Target, an FMN-dependent NADH:quinone oxidoreductase from Actinomycetota: MPHLLHIDSSIKGDESVSRKLTARAVAAWRAAHPDGTVTYRDLGKNPVPHLDDNGGTARQTPVDQHTPAQAESWQLSERLIAEVREADAIVLGLPLYNYGAPSSVKAWVDHLLAPGLSYDPSTGTGLLEGRDLIVIGSRGGGYGPGTPRHGWDHVTPWLPHALAATGLEPRFITAELTLASVVPAMAELIPLAEKSLAEAEKEIDALWATLPV

Starting design, a 73-residue minibinder: MSSSSSSPADLAYYAKHVELMRRAYPEAREITDEEIIAILEYLEAVDANLSPAEVEAIVSEFFDYFLRRRGRR

Predicted structure:
């Protein structure tokens, strides 16, 4: 049975560009997999606890020797990793906040890096290999060549490195200049913003190419 | 100390933005190009999904801050 993990991380509600685009990607996936199931996790509304010293120490402590605090943190990591492991595809909404990932996404990623659960430290094998990870980004401005903040998107270079041990390989689809329609000073960028959104939507609509019956 | 200035490339990129900011807000006519660019850079970085009311509130806070430094307002 095909299974998708749908994760949002925007701190905003229905107006969020990344939430609209993840919903679009999931709707397309459901159309391609009518017998599929979806697990939803909203990190923006219901963030996971940060990885703390108990969680860090738990990773170096046999499970039967965990304190109650270590066990609680470890079990959260187990649940989050199991959600990824049980999915064939993951759709992750990832708005850019202050040049980086939302703090809730950083916490989620920290929990995903657990020896014996998401990677085998003795062999270097990623235990989450073979899953499609689609990362749908949004950002208020532009960070590509020709912009003052070229190279200031610290999510796109970081996330592949952060997940490399697990075997997850993110594919990025991004809508930028999302503030062009609401910041008067950006009004001349509206055509570029519309193009960026349309290209993201087109790429999303093509994600789940239908296989022959 | 705010001696940091935008590069010539940044000033060229933002030239139209600065013009439009001064058309939209009388207060922008009393502050420097670099100060206007600082407002725009903050807006672009902080959130992809600001409402018009949130934009207005942010811009107003910056104008109050910059004009207070000049003994205005």
């Amino acid at each position: 049975m095909p299974h998708l993990l749908h994760i949002d991380s925007s701190i905003k509600g229905d107006e969020s560009v990344s939430r609209k685009l993840t919903a679009r990607a999931v709707a397309a996936w459901r159309a391609a997999h009518p017998d599929g199931t979806v697990t939803y996790r909203d990190l923006g509304k219901n963030p996971v606890p940060h990885l703390d010293d108990n969680g860090g120490t738990a990773r170096q402590t046999p499970v039967d020797q965990h304190t109650p605090a270590q066990a609680e943190s470890w079990q959260l990591s187990e649940r989050l990793i199991a959600e990824v492991r049980e999915a064939d595809a993951i759709v992750l909404g990832l708005p850019l906040y202050n040049y980086g990932a939302p703090s809730s996404v950083k916490a989620w990623v920290d929990h995903l890096l657990a020896p014996g659960l998401s990677y085998d430290p003795s062999t270097g094998t990623g235990l989450l290999e073979g899953r499609d990870l689609i990362v749908i980004g949004s950002r208020g401005g532009g960070y590509g060549p020709g912009t003052p903040r070229h190279g200031w998107d610290h999510v796109t270079p970081w996330l592949p490195h952060a997940l490399a041990a697990t075997g997850l390989e993110p594919r990025f689809i991004t809508a930028e200049l999302t503030l062009a329609s609401v910041v008067p000073a950006m009004a001349e960028l509206i055509p570029l913003a519309e193009k960026s959104l349309a290209e993201a939507e087109k790429e999303i609509d093509a994600l789940w190419a239908t296989l022959p019956v | 100390m705010s001696s940091s200035s935008s590069s010539p490339a940044d000033l060229a990129y933002y030239a139209k933005h600065v013009e439009l900011m001064r058309r939209a807000y009388p207060e922008a006519r009393e502050i420097t190009d670099e100060e206007i660019i600082a407002i725009l850079e903050y807006l672009e970085a902080v959130d992809a999904n600001l409402s018009p009311a949130e934009v207005e509130a942010i811009v107003s806070e910056f104008f109050d801050y910059f004009l207070r430094r000049r003994g205005r307002r």

The site is built mostly from target loops. It includes a polar stretch from Ser10 to Ser16, the segments Pro95 to Tyr99 and Ser138 to Arg149, and a largely nonpolar run from Leu177 to Leu189. All structures and binding effects described here come from computation, not measurement. Each trial changes binder residues in the incumbent, the best design so far, and is compared with it.

## Trial 1: positions 17 and 48

With isoleucine in place of His17 and leucine in place of Ala48, the design is predicted to bind much worse. No reliable complex emerges. In the incumbent, His17 in helix 1 rests on the target's Ala185 and Met186, while the loop residue Ala48 fits against target Ser138 and Arg139. Leucine may be too large there, although the isoleucine could also be responsible.

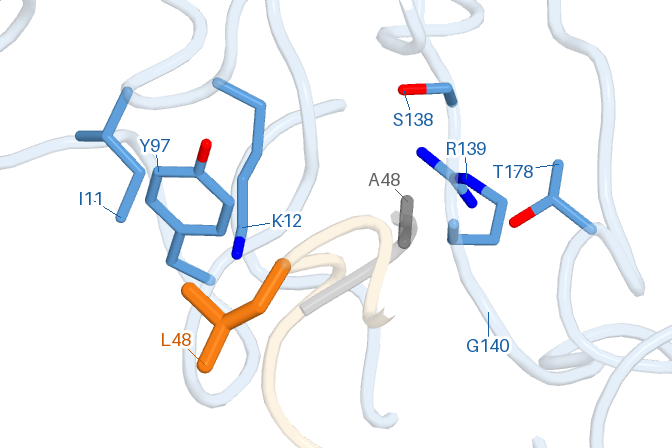
Leucine in place of Ala48, overlaid on the incumbent's pose near target Tyr97, Ser138, Arg139 and Thr178, with the old side chain gray, the new one orange and target residues blue. In every panel, a dashed line is a polar contact in that particular model; the text follows the consensus of the predictions, so the two can differ.

## Trial 2: positions 25 and 48

Phenylalanine in place of Tyr25 and glutamine in place of Ala48 have a strongly negative predicted effect. Position 25, in a loop, loses its marginal contact with target Pro184. Gln48 keeps alanine's backbone hydrogen bond to target Thr178 and its contact with Arg139, but leaves Ser138. Although binder Asn49 now reaches target Glu15, a long side chain seems a poor fit at 48.

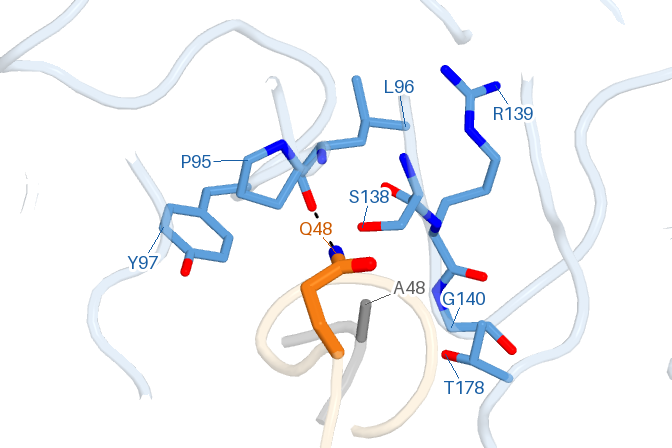
Glutamine in place of Ala48, beside target Ser138, Arg139 and Thr178.

## Trial 3: positions 43 and 50

Phenylalanine in place of Leu43, with isoleucine in place of Leu50, is predicted to destabilize the complex severely. The binder's position becomes uncertain. Leu43 in helix 3 and Leu50 in the loop normally cover the target's Val183 and Leu179, respectively. Both replacements are hydrophobic, so shape may matter at one or both positions.

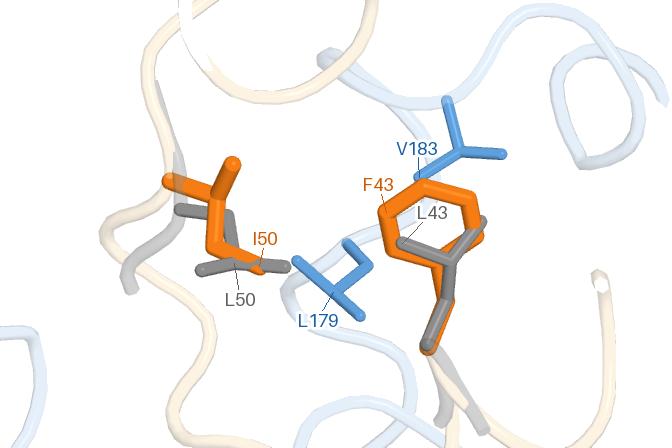
Phenylalanine in place of Leu43 and isoleucine in place of Leu50, with target Leu179 and Val183.

## Trial 4: positions 17 and 45

For arginine in place of His17 and lysine in place of Ala45, the predicted effect is strongly negative. Arg17 stays on target Ala185 but trades Met186 for Leu189, and binder Lys16 loses its salt bridge to target Glu188. Lys45, in helix 3, retains alanine's contact with target Tyr99 and backbone hydrogen bond to Asn98. Both new charges sit beside uncharged residues, which may be costly.

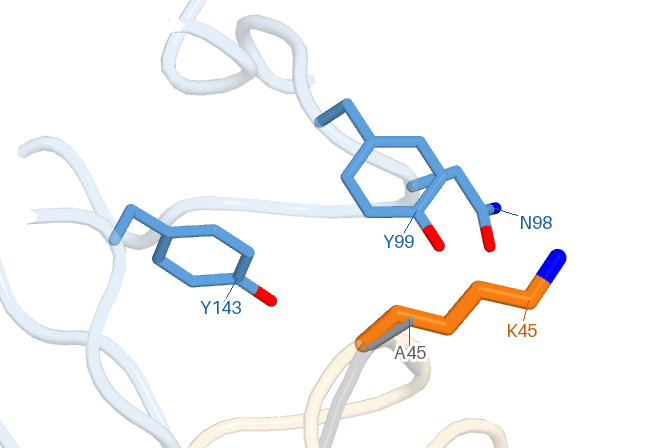
Lysine in place of Ala45, near target Asn98, Tyr99 and Tyr143.

## Trial 5: positions 17 and 25

A design with methionine in place of His17 and histidine in place of Tyr25 is predicted to bind worse. Met17 touches target Ala185 and Leu189 but not Met186, and His25 gives up the faint contact with target Pro184. Binder Tyr13 gains target Thr147. These small shifts do not reveal which change is at fault.

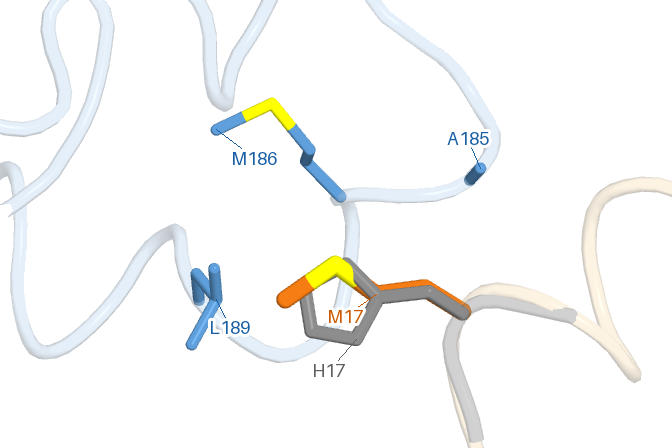
Methionine in place of His17, with target Ala185, Met186 and Leu189.

## Trial 6: positions 14, 17, 43 and 49

Valine in place of Tyr14, tyrosine in place of His17, phenylalanine in place of Leu43 and glutamine in place of Asn49 are predicted to destabilize the complex greatly. No dependable pose remains. In the incumbent, Tyr14 lies on target Pro148, and the loop residue Asn49 nestles against target Lys12 and Ser16, hydrogen-bonding to the Val17 backbone. Glutamine may overshoot that partner, but Phe43, shared with trial 3, is also suspect.

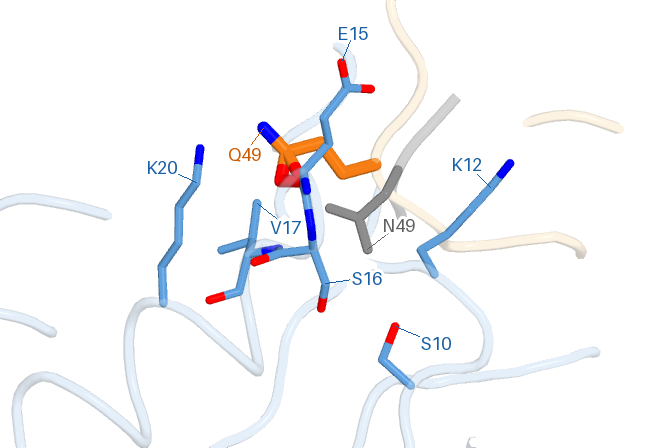
Glutamine in place of Asn49, near target Lys12, Ser16 and Val17.

## Trial 7: positions 13 and 49

Given valine in place of Tyr13 and tyrosine in place of Asn49, the design is predicted to bind far worse. Its placement is unresolved. Valine removes a helix 1 ring that lies against target Pro148, while tyrosine brings bulk to the polar niche by target Ser16 and Val17. Either could explain the loss.

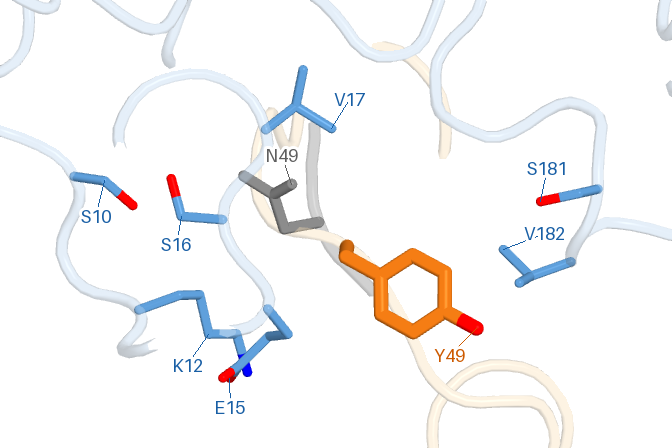
Tyrosine in place of Asn49, near target Lys12, Ser16 and Val17.

## Trial 8: positions 44, 45, 49 and 52

This trial puts asparagine in place of Glu44, lysine in place of Ala45, arginine in place of Asn49 and arginine in place of Pro52, and the predicted effect is strongly negative. No credible complex forms. The incumbent's Glu44 rests on target Gly141, and its Pro52, in helix 4, on target Val182. The added positive charge may clash with a site already containing Lys12 and Arg139.

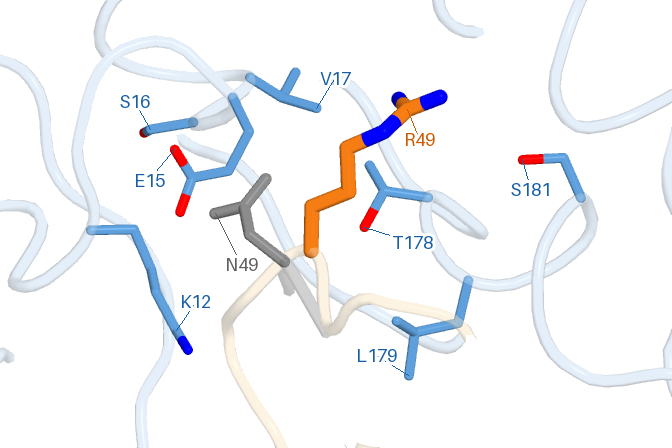
Arginine in place of Asn49, overlaid on the incumbent's pose near target Lys12, Ser16 and Val17.

## Trial 9: positions 40 and 43

Isoleucine in place of Leu40 and arginine in place of Leu43 are predicted to destabilize the complex sharply. The binder finds no settled orientation. Leu40, in helix 3, only grazes target Val183 and Ala185, whereas Leu43 sits firmly on Val183. A charge against that nonpolar surface is the likelier cause.

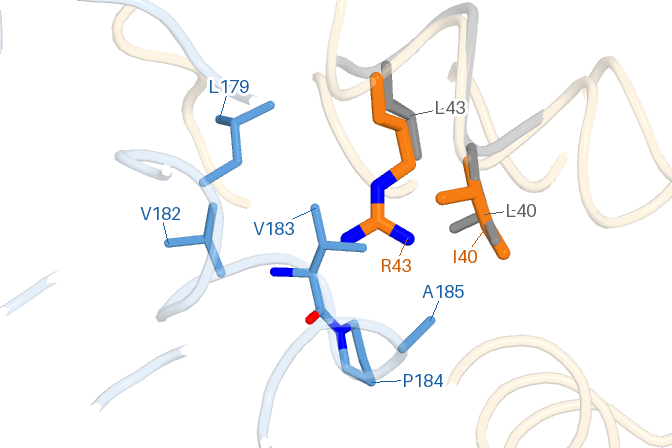
Arginine in place of Leu43 and isoleucine in place of Leu40, overlaid on the incumbent's pose near target Val183 and Ala185.

## Trial 10: positions 20, 30, 48 and 49

With arginine in place of Leu20, leucine in place of Glu30, proline in place of Ala48 and aspartate in place of Asn49, the design is predicted to bind better. It becomes the incumbent, carrying all four changes forward.

Pro48 keeps alanine's contacts and adds target Pro95 and Tyr97; its compact ring may both fill the space and stiffen the loop. Asp49, similar in size to asparagine, preserves the bond to the target's Val17 backbone and adds hydrogen bonds to Ser10 and Ser16, whose hydroxyls suit a carboxylate. Arg20, in helix 1, stays on target Ala185, reaches Ala187 and forms a salt bridge with Glu188. Position 30, in helix 2, has no lasting target contact before or after.

Elsewhere, binder His17 gains target Leu189, and binder Glu44 gains target Met186 and a backbone hydrogen bond to Gly141. No single change can be credited.

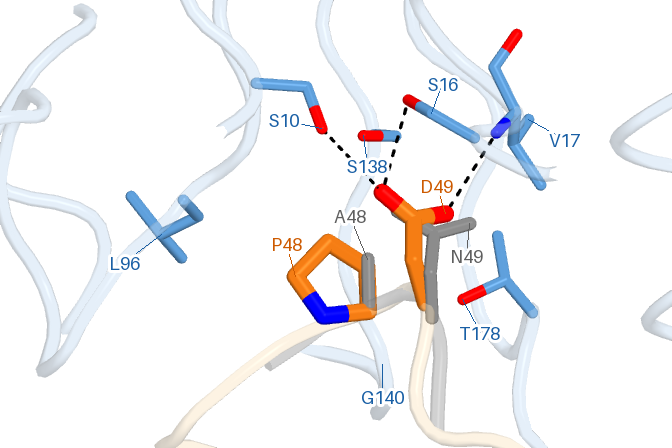
Proline in place of Ala48 and aspartate in place of Asn49, with target Ser10, Ser16, Val17, Ser138 and Thr178.

## Trial 11: positions 10, 21, 49 and 54

The predicted effect of asparagine in place of Asp10, leucine in place of Met21, arginine in place of Asp49 and lysine in place of Glu54 is strongly negative. The pose is no longer trustworthy. Asp10 and Met21, in helix 1, had touched target Pro148 and Ala185, respectively. The charge reversals look more disruptive: arginine cannot accept hydrogen bonds as Asp49 does, and Lys54 in helix 4 could repel target Lys12, Glu54's salt-bridge partner.

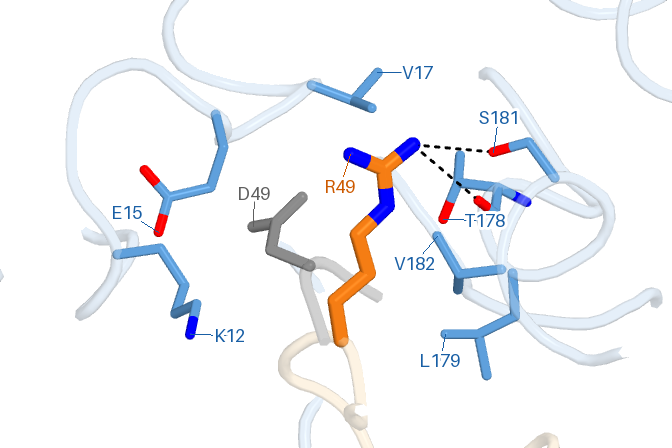
Arginine in place of Asp49, near target Lys12, Glu15 and Val17.

## Trial 12: positions 48 and 50

Alanine in place of both Pro48 and Leu50 is predicted to destabilize the complex greatly. No convincing arrangement survives. The smaller side chains would cover less of target Pro95, Tyr97 and Leu179. Since the starting design docks with Ala48, shortening Leu50 may be the more damaging change.

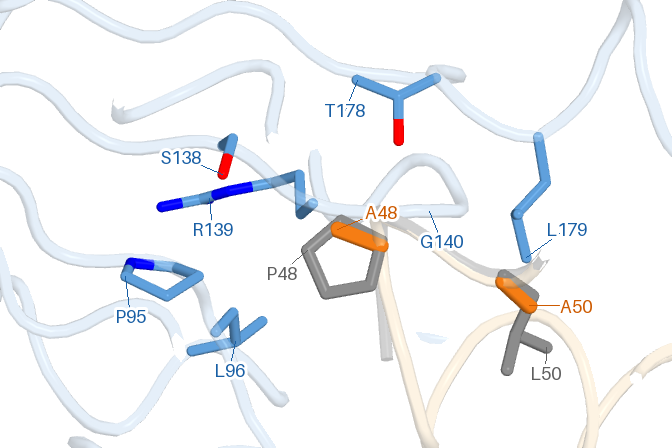
Alanine in place of Pro48 and Leu50, near target Pro95, Ser138, Arg139 and Leu179.

## Trial 13: positions 10 and 17

Alanine in place of Asp10 and methionine in place of His17 are predicted to stabilize the complex. Both are retained in the new incumbent. The partners are unchanged: target Pro148 for position 10, and Ala185, Met186 and Leu189 for position 17. Less polar side chains plausibly suit these nonpolar surfaces. However, Met17 also appears in the unfavorable trial 5, where it misses Met186, so its value may depend on context, or Ala10 may supply the gain.

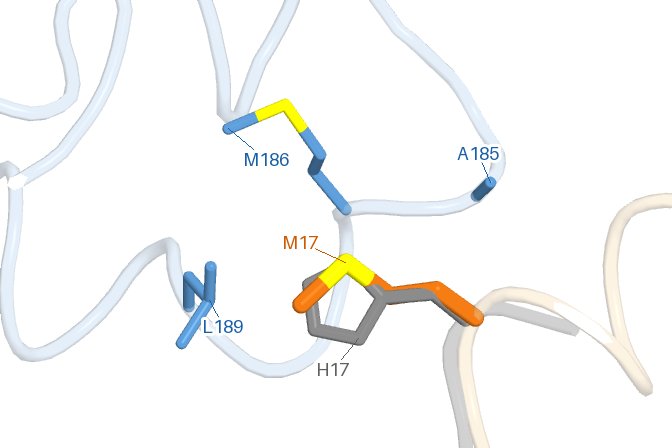
Methionine in place of His17, with target Ala185, Met186 and Leu189.

## Trial 14: positions 26 and 37

With glutamate in place of Pro26 and valine in place of Ile37, the predicted effect is strongly negative. The complex loses its defined pose. Neither Pro26 in helix 2 nor Ile37 in helix 3 regularly touches the target, so contacts offer no explanation; the binder's own fold may be affected.

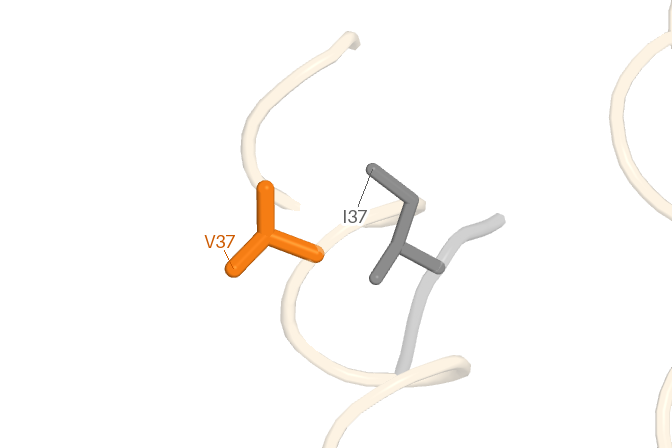
Valine in place of Ile37, overlaid on the incumbent's pose, with no target residue close enough to draw.

## Trial 15: positions 26 and 56

Glutamate in place of Pro26, now with aspartate in place of Glu56, gives a design predicted to bind far worse. Docking is again uncertain, although Glu56 in helix 4 also lacks a persistent target contact. The change shared with trial 14 suggests, without proving, that Pro26 helps shape the binder.

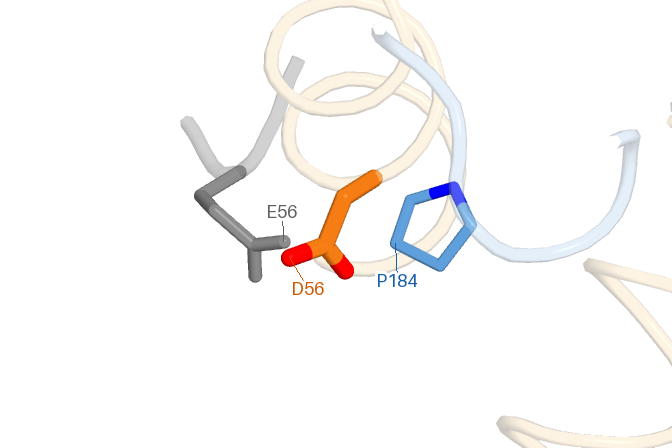
Aspartate in place of Glu56, overlaid on the incumbent's pose near target Pro184.

## Trial 16: positions 20, 41, 44 and 46

Lysine in place of Arg20, glycine in place of Glu41, serine in place of Glu44 and methionine in place of Val46 are predicted to destabilize the complex substantially. Lys20 touches target Ala185 and Glu188 but loses the salt bridge, and Gly41 forfeits the one to target Arg149. Ser44 keeps the backbone-mediated hydrogen bonds to target Gly141 and Tyr143 but no longer fits closely against Gly141. Position 46 remains peripheral. The lost charge pairs probably contribute, and glycine may also loosen helix 3.

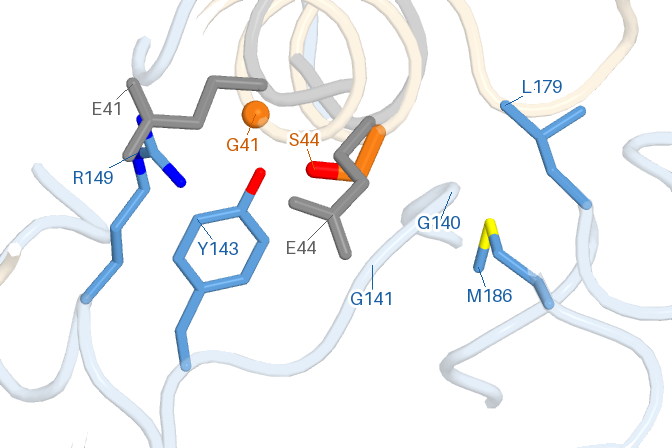
Serine in place of Glu44 and glycine in place of Glu41, near target Gly141, Tyr143 and Arg149.

## Trial 17: positions 46 and 48

Isoleucine in place of Val46 and aspartate in place of Pro48 have a negative predicted effect. Ile46, like valine, only skims target Tyr97 and Asn98. Asp48 adds a hydrogen bond to target Ser138 but abandons Pro95 and Tyr97, and binder Asp47 also loses that tyrosine. The new bond apparently cannot repay the lost packing.

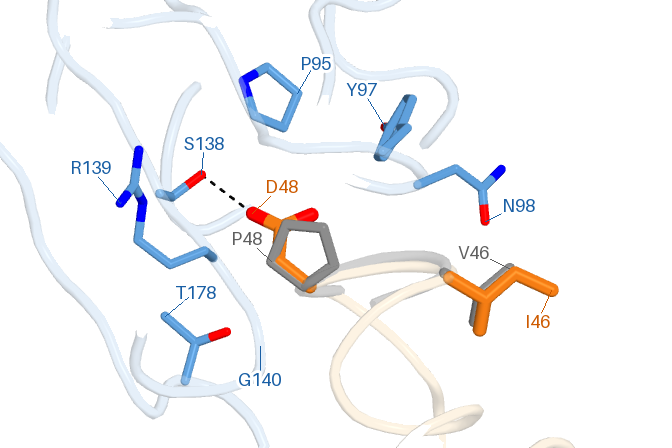
Aspartate in place of Pro48 and isoleucine in place of Val46, near target Pro95, Tyr97 and Ser138.

## Trial 18: positions 13, 20, 45 and 50

With phenylalanine in place of Tyr13, glutamine in place of Arg20, phenylalanine in place of Ala45 and valine in place of Leu50, the design is predicted to bind worse. Phe13 keeps target Pro148 but loses Thr147, and neutral Gln20 cannot form the salt bridge to target Glu188. Val50 still meets target Leu179. Phe45 adds packing against target Asn98, and binder Leu40 reaches target Met186, but these gains seem insufficient.

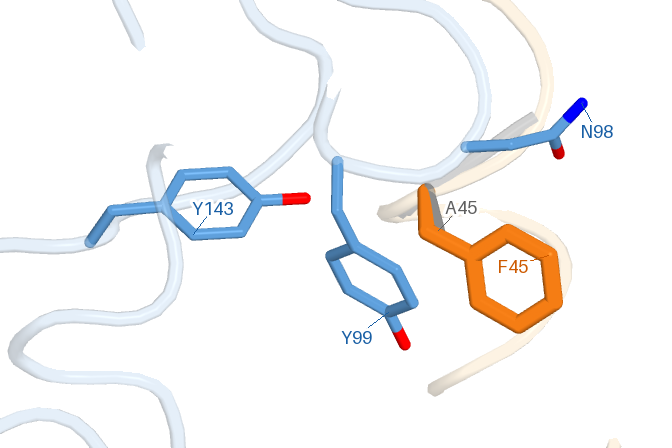
Phenylalanine in place of Ala45, beside target Asn98, Tyr99 and Tyr143.

## The resulting design and the target's preferences

The best design is that of trial 13, which combines Ala10, Met17, Arg20, Leu30, Pro48 and Asp49. It is predicted to bind much better than the starting design, with a confidently modelled interface.

Final sequence: MSSSSSSPAALAYYAKMVERMRRAYPEARLITDEEIIAILEYLEAVDPDLSPAEVEAIVSEFFDYFLRRRGRR

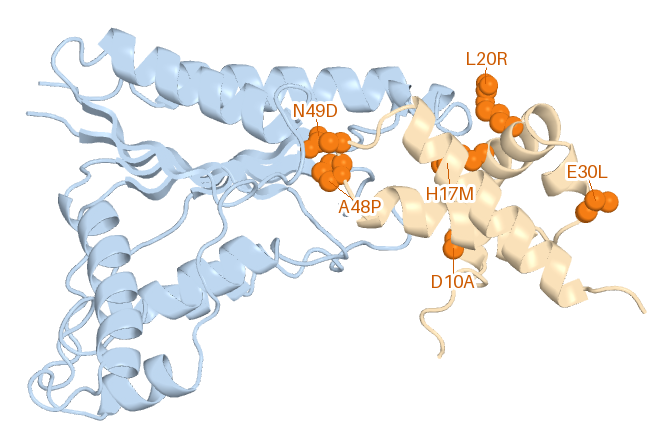
The whole final complex, with the target pale blue, the binder pale orange and side chains that differ from the start as orange spheres.

Because every trial combines changes, preferences at single positions remain inferences. In the binder's central loop, the predictions favor compact proline at 48, against target Pro95, Tyr97, Ser138 and Arg139, and a short hydrogen-bond acceptor at 49, preferably aspartate, facing target Ser10, Ser16 and the Val17 backbone. Binder positions 44 and 45 add backbone hydrogen bonds to target Gly141 and Asn98, with glutamate and alanine the preferred occupants.

The predictions also favor covering the target's nonpolar surfaces. Binder Leu43, Leu50, Pro52 and Val55 meet the target's Leu179, Val182 and Val183; binder Met17 and Met21 lie around target Ala185; and binder Ala10, Tyr13 and Tyr14 surround target Pro148. Complementary charges complete the interface, pairing binder Arg20 with target Glu188, binder Glu41 with target Arg149, and binder Asp47 and Glu54 with target Lys12.

The models argue against long or bulky side chains at binder positions 48 and 49, positive charge at 43, 45, 49 or 54, replacing either Leu43 or Leu50, and breaking the salt bridges. Binder Pro26 also appears worth keeping, even though it makes no steady contact with the target.